The chemical problem at this site was to cover a strongly acidic surface and a hydrophobic patch with the same set of antibody loops. The target, a bacteriocin immunity protein from Actinomycetes, presented carboxylates along its first helix and exposed nonpolar side chains nearby. Burying a carboxylate is costly unless another partner replaces the water it loses, whereas nonpolar groups mainly need a close fit.

Target sequence: MNIEIEDFIDVLNEGLKKYLKQNNYSVDKSFYDQLEKKLHHELSRPFNEQLFTPTQLLNNYVQKNLNSTLRLTPFDLGEEFRSTLLRWGVAKAKFLDE

Starting antibody Fv, VH and VL: VH: QVQLVQSGAEVKKPGSSVKVSCKASGGSSIRDAISWVRQAPGQGLEWMGWIYLVHGTPNYAQKFQGRVIITADESSNTAYMELNSLKSEDTAVYYCAKHIYERVESSGRRFHKLKVIWGQGTMVTVSS VL: DIVLTQTPLSLPVSLGDQASISCRSSQSLLQLDLPSSFHWYLQKPGQSPKLLIYKTSNRASGVPDRFSGSGSGTDFTLKISRVEAEDLGVYFCSQNVYQRPVTFGAGTKLELK

Co-folded model of the target and the binder:
């Protein structure tokens, strides 16, 4: 299934938003806006120049800006996040093998 | 309403460089990008690369890798395209185009409307 | 690079005619695992290009409903139900595949017979 990069970033943000809501974290719009900027910046780079996976980006951001003990997994972030991350991983692996 | 204004026409000798500016009115969101596209006389469109104005991340077409430098100045909402080692086949109109995404939520669907605003073009002539 | 092949390259019409322009991708955009999108642009004589149809079938702001886009995978089509004088010019298809260069078709000139 083809999705635009903008939709991919939205799936990632919504996975975290759902997790935080379910676990009674309260954050403002600025928290999500800064996260979106970091995701967009990293994911806009060529695959061979990217330093972090989407899950690592989320964990680094949440640990720095919310709770340093959180360790999020793709399972914590929901099925849509997991399936989207899997496609991303396959696509990145194919690209780097070229 | 967003407008893009490019720098004026240039006449260059082979082996020299050109730097074209593209100033966008209004501010930019993190997802907004400026692409550079050229059109040789009587020919089609050729993508050169793009840059995101807010975080300054460029991407280049492989054909131009090593010869083109695309930069952005967020404070002035201006992008630049510099093409080095000019040849006669680089004679073209150079366009910048701003890609603007607007998220629209309706009926539980995620959707981004796309606007693409083009500059007026900059003629670059390379002749000996 | 993904090559887009437009047919026809020249499309002579009379005003009021139906027009159909095809664009074929050298690789299936549906079978790529990378984010991708497909667009149509119109360049009128002496003007910059402008976005006509984005994401295969969505009309850009201000584009009349006589324009429609369709397709998937390798085959994409732009249709004009009744050609008007303001529709004359060169139509370009374009693809954007994440991590790959943007490419354009060679263009289809819509012109009067």
């Amino acid at each position: 299934m083809n999705i635009e990069i903008e939709d991919f970033i939205d799936v990632l943000n919504e996975g975290l938003k759902k997790y935080l809501k379910q676990n009674n974290y309260s954050v403002d719009k600025s928290f999500y806006d800064q996260l979106e900027k970091k995701l967009h910046h990293e994911l806009s780079r060529p695959f061979n120049e990217q330093l972090f996976t989407p899950t690592q980006l989320l964990n680094n951001y949440v640990q720095k800006n919310l709770n340093s003990t959180l360790r999020l997994t793709p399972f914590d972030l929901g099925e849509e996040f997991r399936s989207t991350l899997l496609r991303w991983g396959v696509a990145k692996a194919k690209f780097l093998d070229e | 309403q967003v407008q893009l204004v490019q720098s004026g026409a240039e006449v260059k000798k082979p082996g020299s460089s050109v730097k074209v500016s593209c100033k966008a009115s209004g501010g930019s969101s993190i997802r907004d990008a400026i692409s550079w596209v050229r059109q040789a006389p009587g020919q089609g469109l050729e993508w050169m690369g793009w840059i995101y104005l807010v975080h300054g991340t460029p991407n280049y077409a492989q054909k131009f890798q090593g010869r083109v430098i695309i930069t952005a100045d967020e404070s002035s909402n201006t992008a630049y395209m510099e093409l080095n080692s000019l040849k006669s086949e680089d004679t073209a109109v150079y366009y910048c185009a701003k890609h603007i995404y607007e998220r629209v939520e309706s009926s539980g669907r995620r959707f981004h409307k796309l606007k693409v605003i083009w500059g007026q073009g900059t003629m670059v002539t390379v002749s000996s | 690079d993904i090559v887009l092949t437009q047919t026809p390259l020249s499309l002579p019409v009379s005003l009021g005619d139906q027009a159909s322009i095809s664009c074929r991708s050298s690789q299936s955009l549906l079978q790529l695992d990378l984010p991708s999108s497909f667009h149509w642009y119109l360049q009128k004589p002496g003007q910059s290009p402008k976005l006509l149809i984005y994401k295969t079938s969505n009309r850009a702001s201000g584009v009349p409903d006589r324009f429609s886009g369709s397709g998937s995978g390798t085959d994409f089509t732009l249709k004009i139900s009744r050609v008007e004088a303001e529709d004359l010019g060169v139509y370009f298809c374009s693809q954007n595949v994440y991590q790959r260069p943007v490419t354009f078709g060679a263009g289809t000139k819509l012109e009067l017979k």

Nothing was measured in a lab: every structure was computed, and each effect was judged from how a prediction model rated the interface. Binder residues are labelled VH or VL and numbered sequentially along each chain, while residues without a chain label belong to the target.

## Trial 1: VH R31W + VH Y52F

This pair came out far behind the starting design in the prediction. In CDR-H1, VH R31 had formed salt bridges with E6, D10 and E36. The tryptophan lay against E6, I9, E36 and H40 but offered no compensating charge. In CDR-H2, VH F52 kept the tyrosine's packing on H40 and S44. A bulky ring among carboxylates was a plausible liability, though the two edits were not separated.

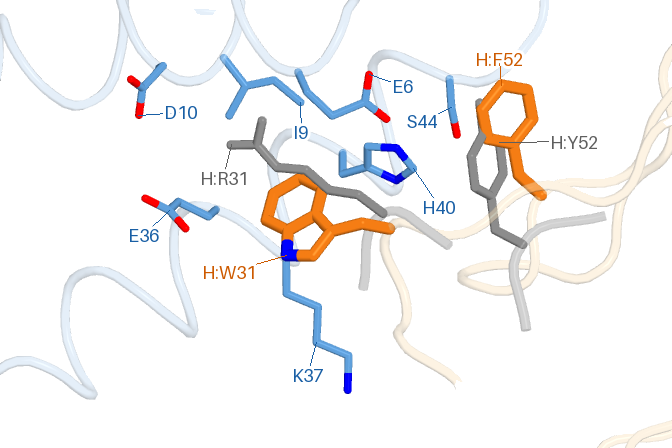
VH R31W + VH Y52F near E6, D10, E36, H40 and S44, with old side chains in gray, new ones in orange and target residues in blue. Here and below, any dashes link polar atoms that lie close in one sampled model; only those that persist from model to model count as bonds in the text.

## Trial 2: VL V97Y

Predicted affinity fell sharply with VL V97Y. The CDR-L3 valine had made no consistent contact, while the tyrosine packed against K94 and hydrogen-bonded to it. However, the pose shifted, and VL L34 left F47 and A91. The larger ring apparently could not be accommodated in this design without disturbing other contacts.

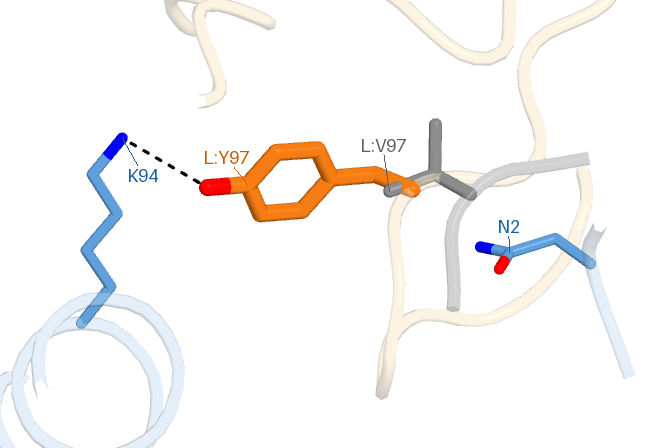
VL V97Y with target residues N2 and K94.

## Trial 3: VH R31G

Replacing VH R31 with glycine left predicted affinity about unchanged. The salt bridges to E6, D10 and E36 disappeared, and the glycine only grazed E6 and H40. Those bridges therefore seemed dispensable, perhaps because exposed ion pairs gain little over solvation. In hindsight, trial 1 more likely suffered from the tryptophan's bulk or from VH Y52F than from the missing charge.

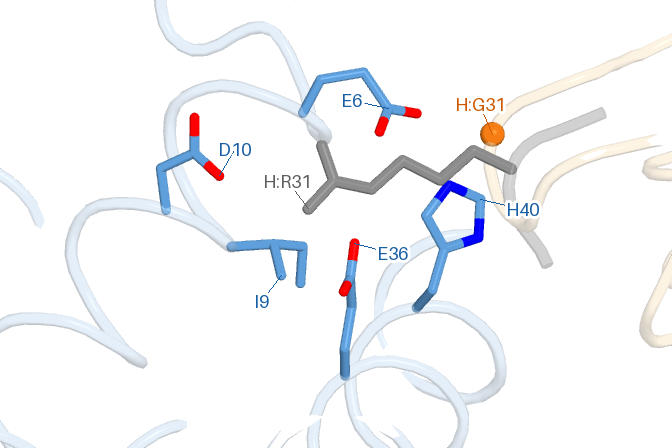
VH R31G with E6, D10, E36 and H40.

## Trial 4: VL L30I + VL Y98F

The design with both edits finished far behind in the prediction. VL position 30 in CDR-L1 only brushed N2 with either side chain. In CDR-L3, VL Y98 had packed on I5, L43 and F47 and hydrogen-bonded to Q50 and the L43 backbone. Phenylalanine kept I5 and F47 but lost both bonds. The missing hydroxyl was the likelier cause, although VL L30I could have altered its own loop.

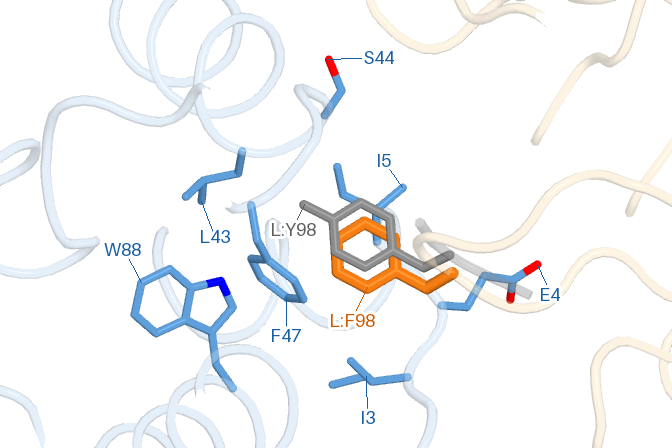
VL Y98F with I5, L43, F47 and neighbouring target residues.

## Trial 5: VH I30Y

VH I30Y made no appreciable difference to the prediction. The isoleucine had rested on E36 and K37, and the tyrosine added packing on H40 and a hydrogen bond to E36. Elsewhere, VH R31 lost its bridge to D10 and VH H112 its bond to D7, so gains and losses may have cancelled. The starting design remained the running best.

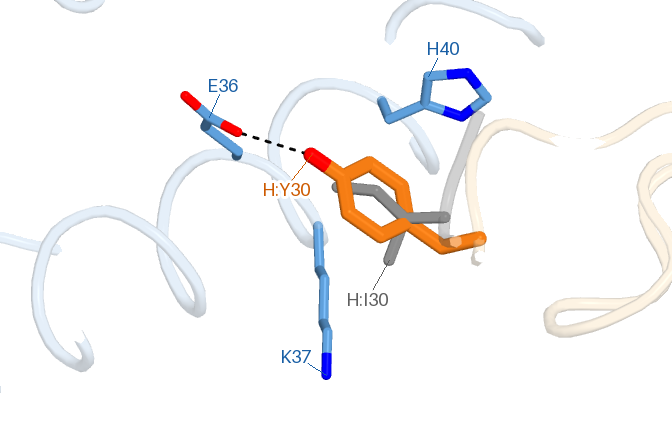
VH I30Y beside E36, K37 and H40.

## Trial 6: VL D33R

Predicted affinity rose with this charge reversal in CDR-L1, and the design became the running best. VL D33 had packed on A91 and paired with K94, whereas the arginine merely grazed E80. Other parts of the loop found new partners: the backbones of VL S28 and VL L30 hydrogen-bonded to N2, and VL Q31 bonded to the N2 backbone. The benefit probably came from this resettling on the target's N-terminus, perhaps helped by a charge better suited to an acidic surface.

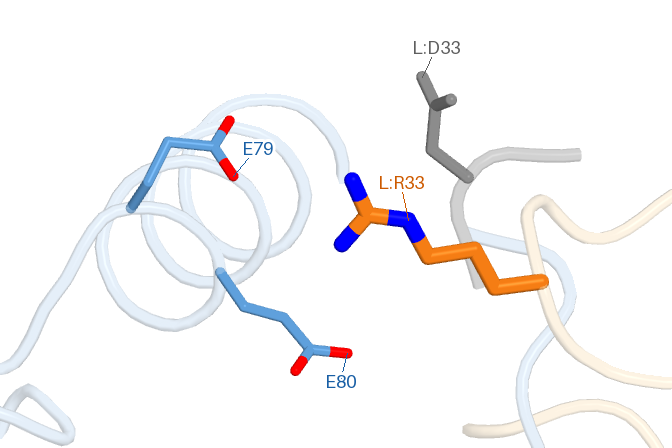
VL D33R near E79 and E80, with the old binder laid onto the new pose.

## Trial 7: VL Q99H

With histidine at VL position 99, predicted affinity dropped steeply. The CDR-L3 glutamine had hydrogen-bonded to the backbones of R45 and F47. Histidine still packed on P46 and F47 and also touched S44, but it kept only the R45 bond. A flexible amide can donate and accept hydrogen bonds along a loop backbone, and the rigid ring probably could not match that geometry.

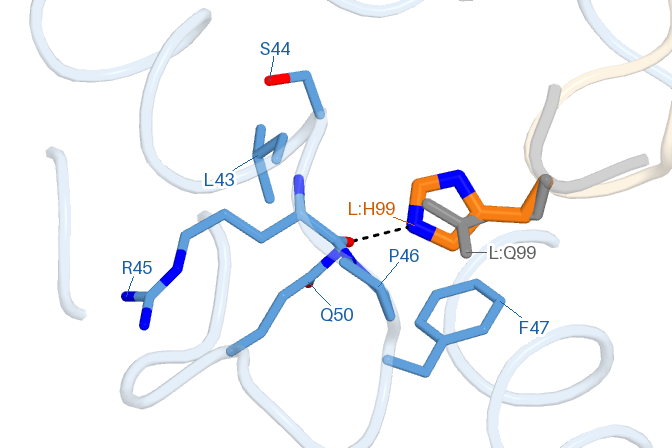
VL Q99H against the target segment from L43 to F47, with Q50.

## Trial 8: VH H55F + VL Y98F

These edits came out far behind the running best in the prediction. VH H55 in CDR-H2 had hydrogen-bonded to H40 and packed on H40 and H41. VL Y98 had by now extended its packing to M1, I3 and F8 while retaining its polar contacts. The edited complex could not be placed reliably, so its contacts offered no explanation. Both edits removed hydrogen-bonding groups, and VL Y98F again appeared in a large setback without being isolated.

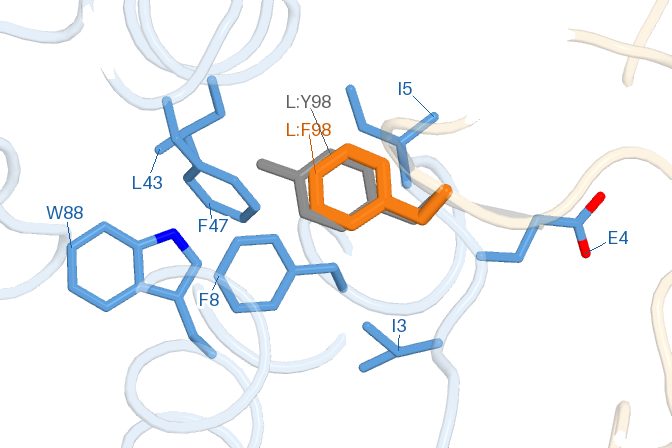
VL Y98F with I3, I5, F8, L43, F47 and W88.

## Trial 9: VH H112W

The prediction stayed roughly level with VH H112W, and the edit was not kept. Like the CDR-H3 histidine, tryptophan hydrogen-bonded to D10, as its ring NH allows, and it added packing on E6 and D10. Lost salt bridges, from VH R31 to D10 and from VH R103 to E14, may have offset that.

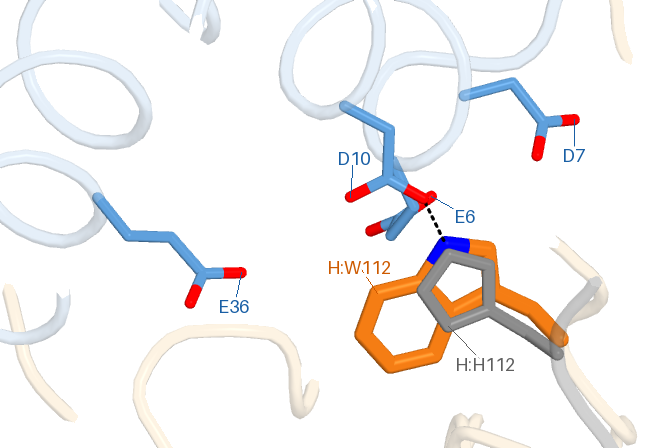
VH H112W among E6, D7, D10 and E36.

## Trial 10: VL S37F

VL S37F lowered predicted affinity. The CDR-L1 serine had both touched E4 and hydrogen-bonded to it, while phenylalanine could only pack there. The backbone bond from VL S28 to N2 also went. A small hydroxyl seemed a better neighbour for this carboxylate than a large nonpolar ring.

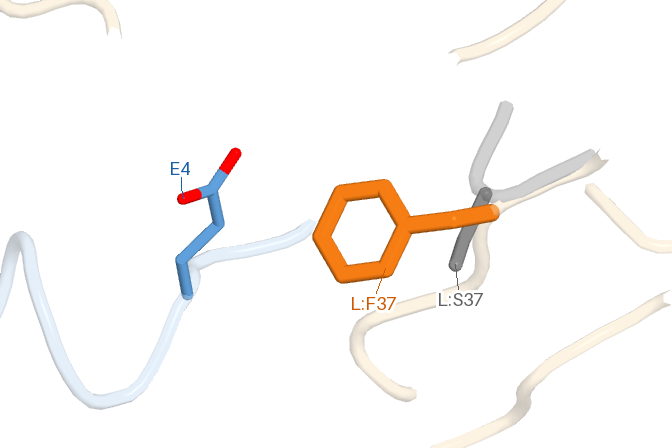
VL S37F beside E4, with the old binder laid onto the new pose.

## Trial 11: VL L29P

A proline at VL position 29 put the design far behind in the prediction. The leucine had scarcely touched N2, and proline made no lasting contact. Yet the pose moved, and the N2 hydrogen bonds from VL S28, VL L30 and VL Q31, all gained in trial 6, vanished. Proline restricts the backbone and lacks an amide NH, so it probably distorted the stretch of CDR-L1 that held N2.

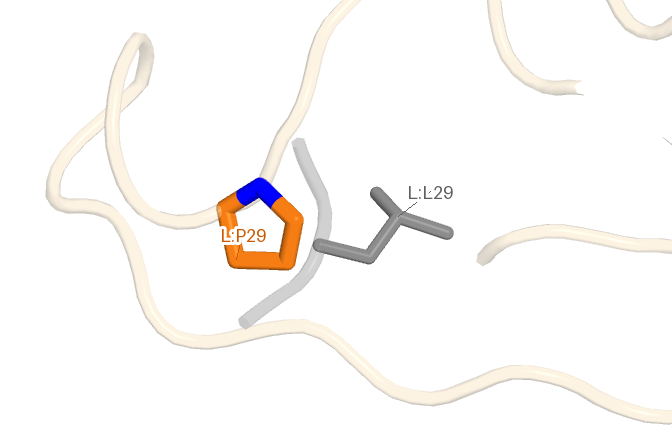
VL L29P with the old binder laid onto the new pose and no target residue close enough to be drawn.

## Trial 12: VH V54I + VH Y101S

Together these edits caused a large fall in predicted affinity. In CDR-H2, isoleucine packed on K37, which valine had only skimmed. In CDR-H3, serine still touched E6, as tyrosine had. The pose shifted, however, and VH N59 lost its bond to the S44 backbone. The local contacts did not explain the fall, though removing a large ring may have left CDR-H3 less well supported.

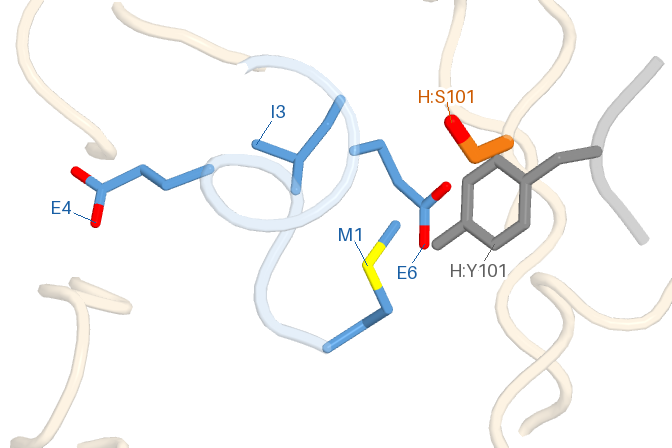
VH Y101S with M1, I3, E4 and E6.

## Trial 13: VH I30Y + VL V97Y

This combination came out ahead in the prediction and joined VL D33R in the running best. VH Y30 added packing on E36 to the isoleucine's contacts with K37 and H40, and its backbone hydrogen-bonded to H40. VL Y97 packed on N2 and I3, where valine had reached only N2. VH H55 and VH T57 also gained bonds to S44 and R45, respectively.

On the starting design, VH I30Y had been neutral and VL V97Y strongly unfavorable. This time VL Y97 lay against the N-terminus instead of K94, suggesting that the arrangement brought by VL D33R suited it better. Neither edit was tried alone on that background, so the credit stayed with the pair.

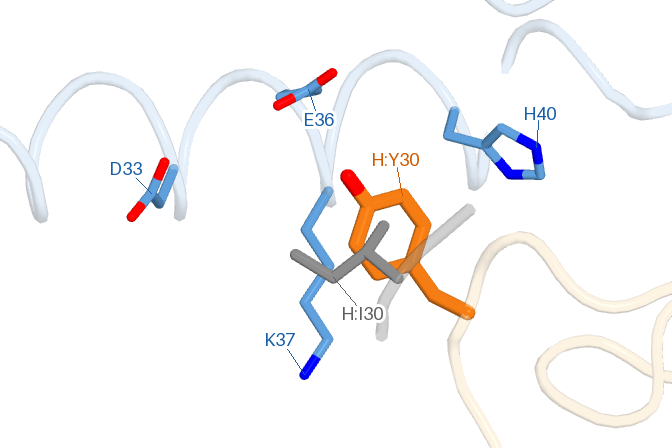
VH I30Y with target residues D33, E36, K37 and H40.

## Trial 14: VH Y30I + VL Q31D

Predicted affinity fell a long way with this pair. VH I30 kept the packing on E36, K37 and H40 but lost the backbone bond to H40. VL Q31 had packed on I3 and bonded to the E4 backbone, whereas aspartate held no stable contact, and the pose shifted. A shorter, negative side chain near E4 was a likely mismatch, but the VH reversion may also have contributed.

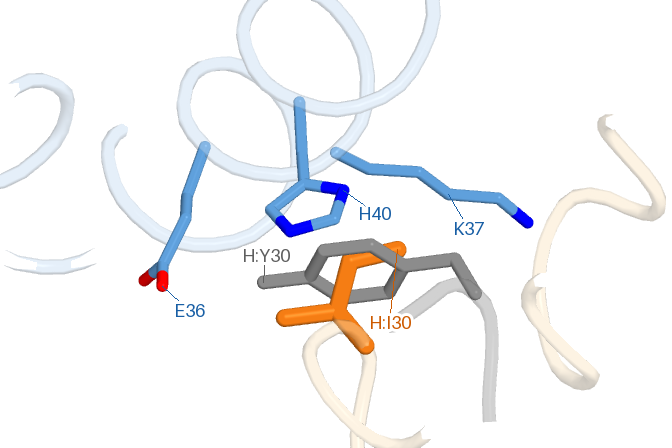
VH Y30I with E36, K37 and H40.

## Trial 15: VH R110D + VH H112W

These CDR-H3 edits raised predicted affinity, and both were carried into the running best. VH R110 had bridged to D10 and E36 but also sat near the like charge of K17. Aspartate gave up those bridges and had only marginal contact with D10. VH W112 preserved the histidine's packing on E6 and bond to D10. The contacts did not readily explain the gain. Relief of repulsion from K17 was one possibility, but the neutral result for VH H112W in trial 9 came from an earlier background and could not single out VH R110D.

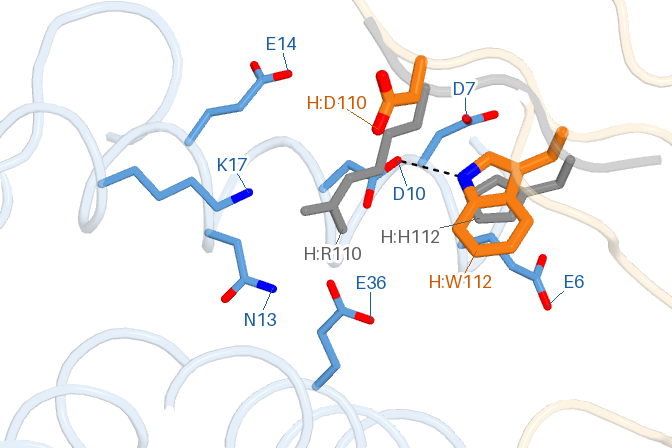
VH R110D + VH H112W with E6, D10, E14, K17 and E36.

## Trial 16: VH Y30I + VL Q99N

The edited design fell behind in the prediction. VH I30 retained its packing but lacked the tyrosine's hydrogen bond to E36. VL N99 still bonded to the R45 and F47 backbones but lost the bond that glutamine had made to the L43 backbone, plausibly because it was a methylene shorter. Either loss could have mattered.

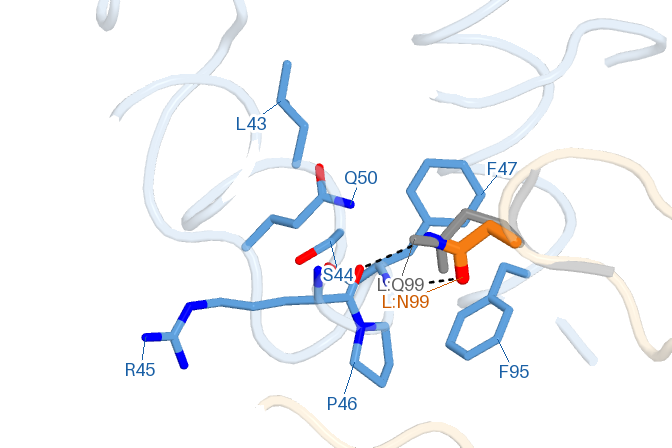
VL Q99N with L43, R45, P46 and F47.

## The final design

The overall best was the design from trial 15, carrying VH I30Y + VH R110D + VH H112W + VL D33R + VL V97Y. It came out far ahead of the start in the prediction, with a confidently modelled interface.

Final Fv, VH and VL: VH: QVQLVQSGAEVKKPGSSVKVSCKASGGSSYRDAISWVRQAPGQGLEWMGWIYLVHGTPNYAQKFQGRVIITADESSNTAYMELNSLKSEDTAVYYCAKHIYERVESSGRDFWKLKVIWGQGTMVTVSS VL: DIVLTQTPLSLPVSLGDQASISCRSSQSLLQLRLPSSFHWYLQKPGQSPKLLIYKTSNRASGVPDRFSGSGSGTDFTLKISRVEAEDLGVYFCSQNYYQRPVTFGAGTKLELK

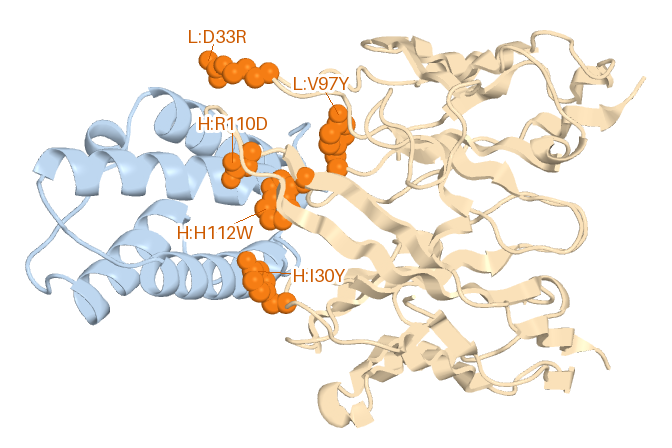
The whole final complex, with the target in pale blue, the binder in pale orange and side chains that differ from the start as orange spheres.

## What this target wanted from a binder

The predictions favored a CDR-L3 that combined packing with precise hydrogen bonding. VL Y98 sat among M1, I3, I5, F8, L43, F47 and W88 while bonding to Q50 and the L43 backbone. VL Q99 supplied a long, flexible amide for the L43, R45 and F47 backbones. They also favored a CDR-L1 shaped to hold N2, arginine over aspartate at VL position 33, which ended up paired with E80, and a small hydroxyl at VL position 37 beside E4. Tyrosine at VL position 97 was favored only alongside VL R33 and VH Y30.

In VH, the favored design placed aromatic side chains capable of hydrogen bonding at positions 30, 52, 55 and 112, facing E36, H40, S44 and D10. VH R103 and VH R109 met the acidic surface, yet extra salt bridges were no guide to predicted affinity, since those of VH R31 and VH R110 could be given up.

The predictions argued against proline at VL position 29, phenylalanine at VL position 37 and histidine at VL position 99. With less certainty, because the edits came in pairs, they also disfavored removing the VL Y98 hydroxyl, shortening VL Q99, shrinking VH Y101, and placing aspartate at VL position 31 or tryptophan at VH position 31.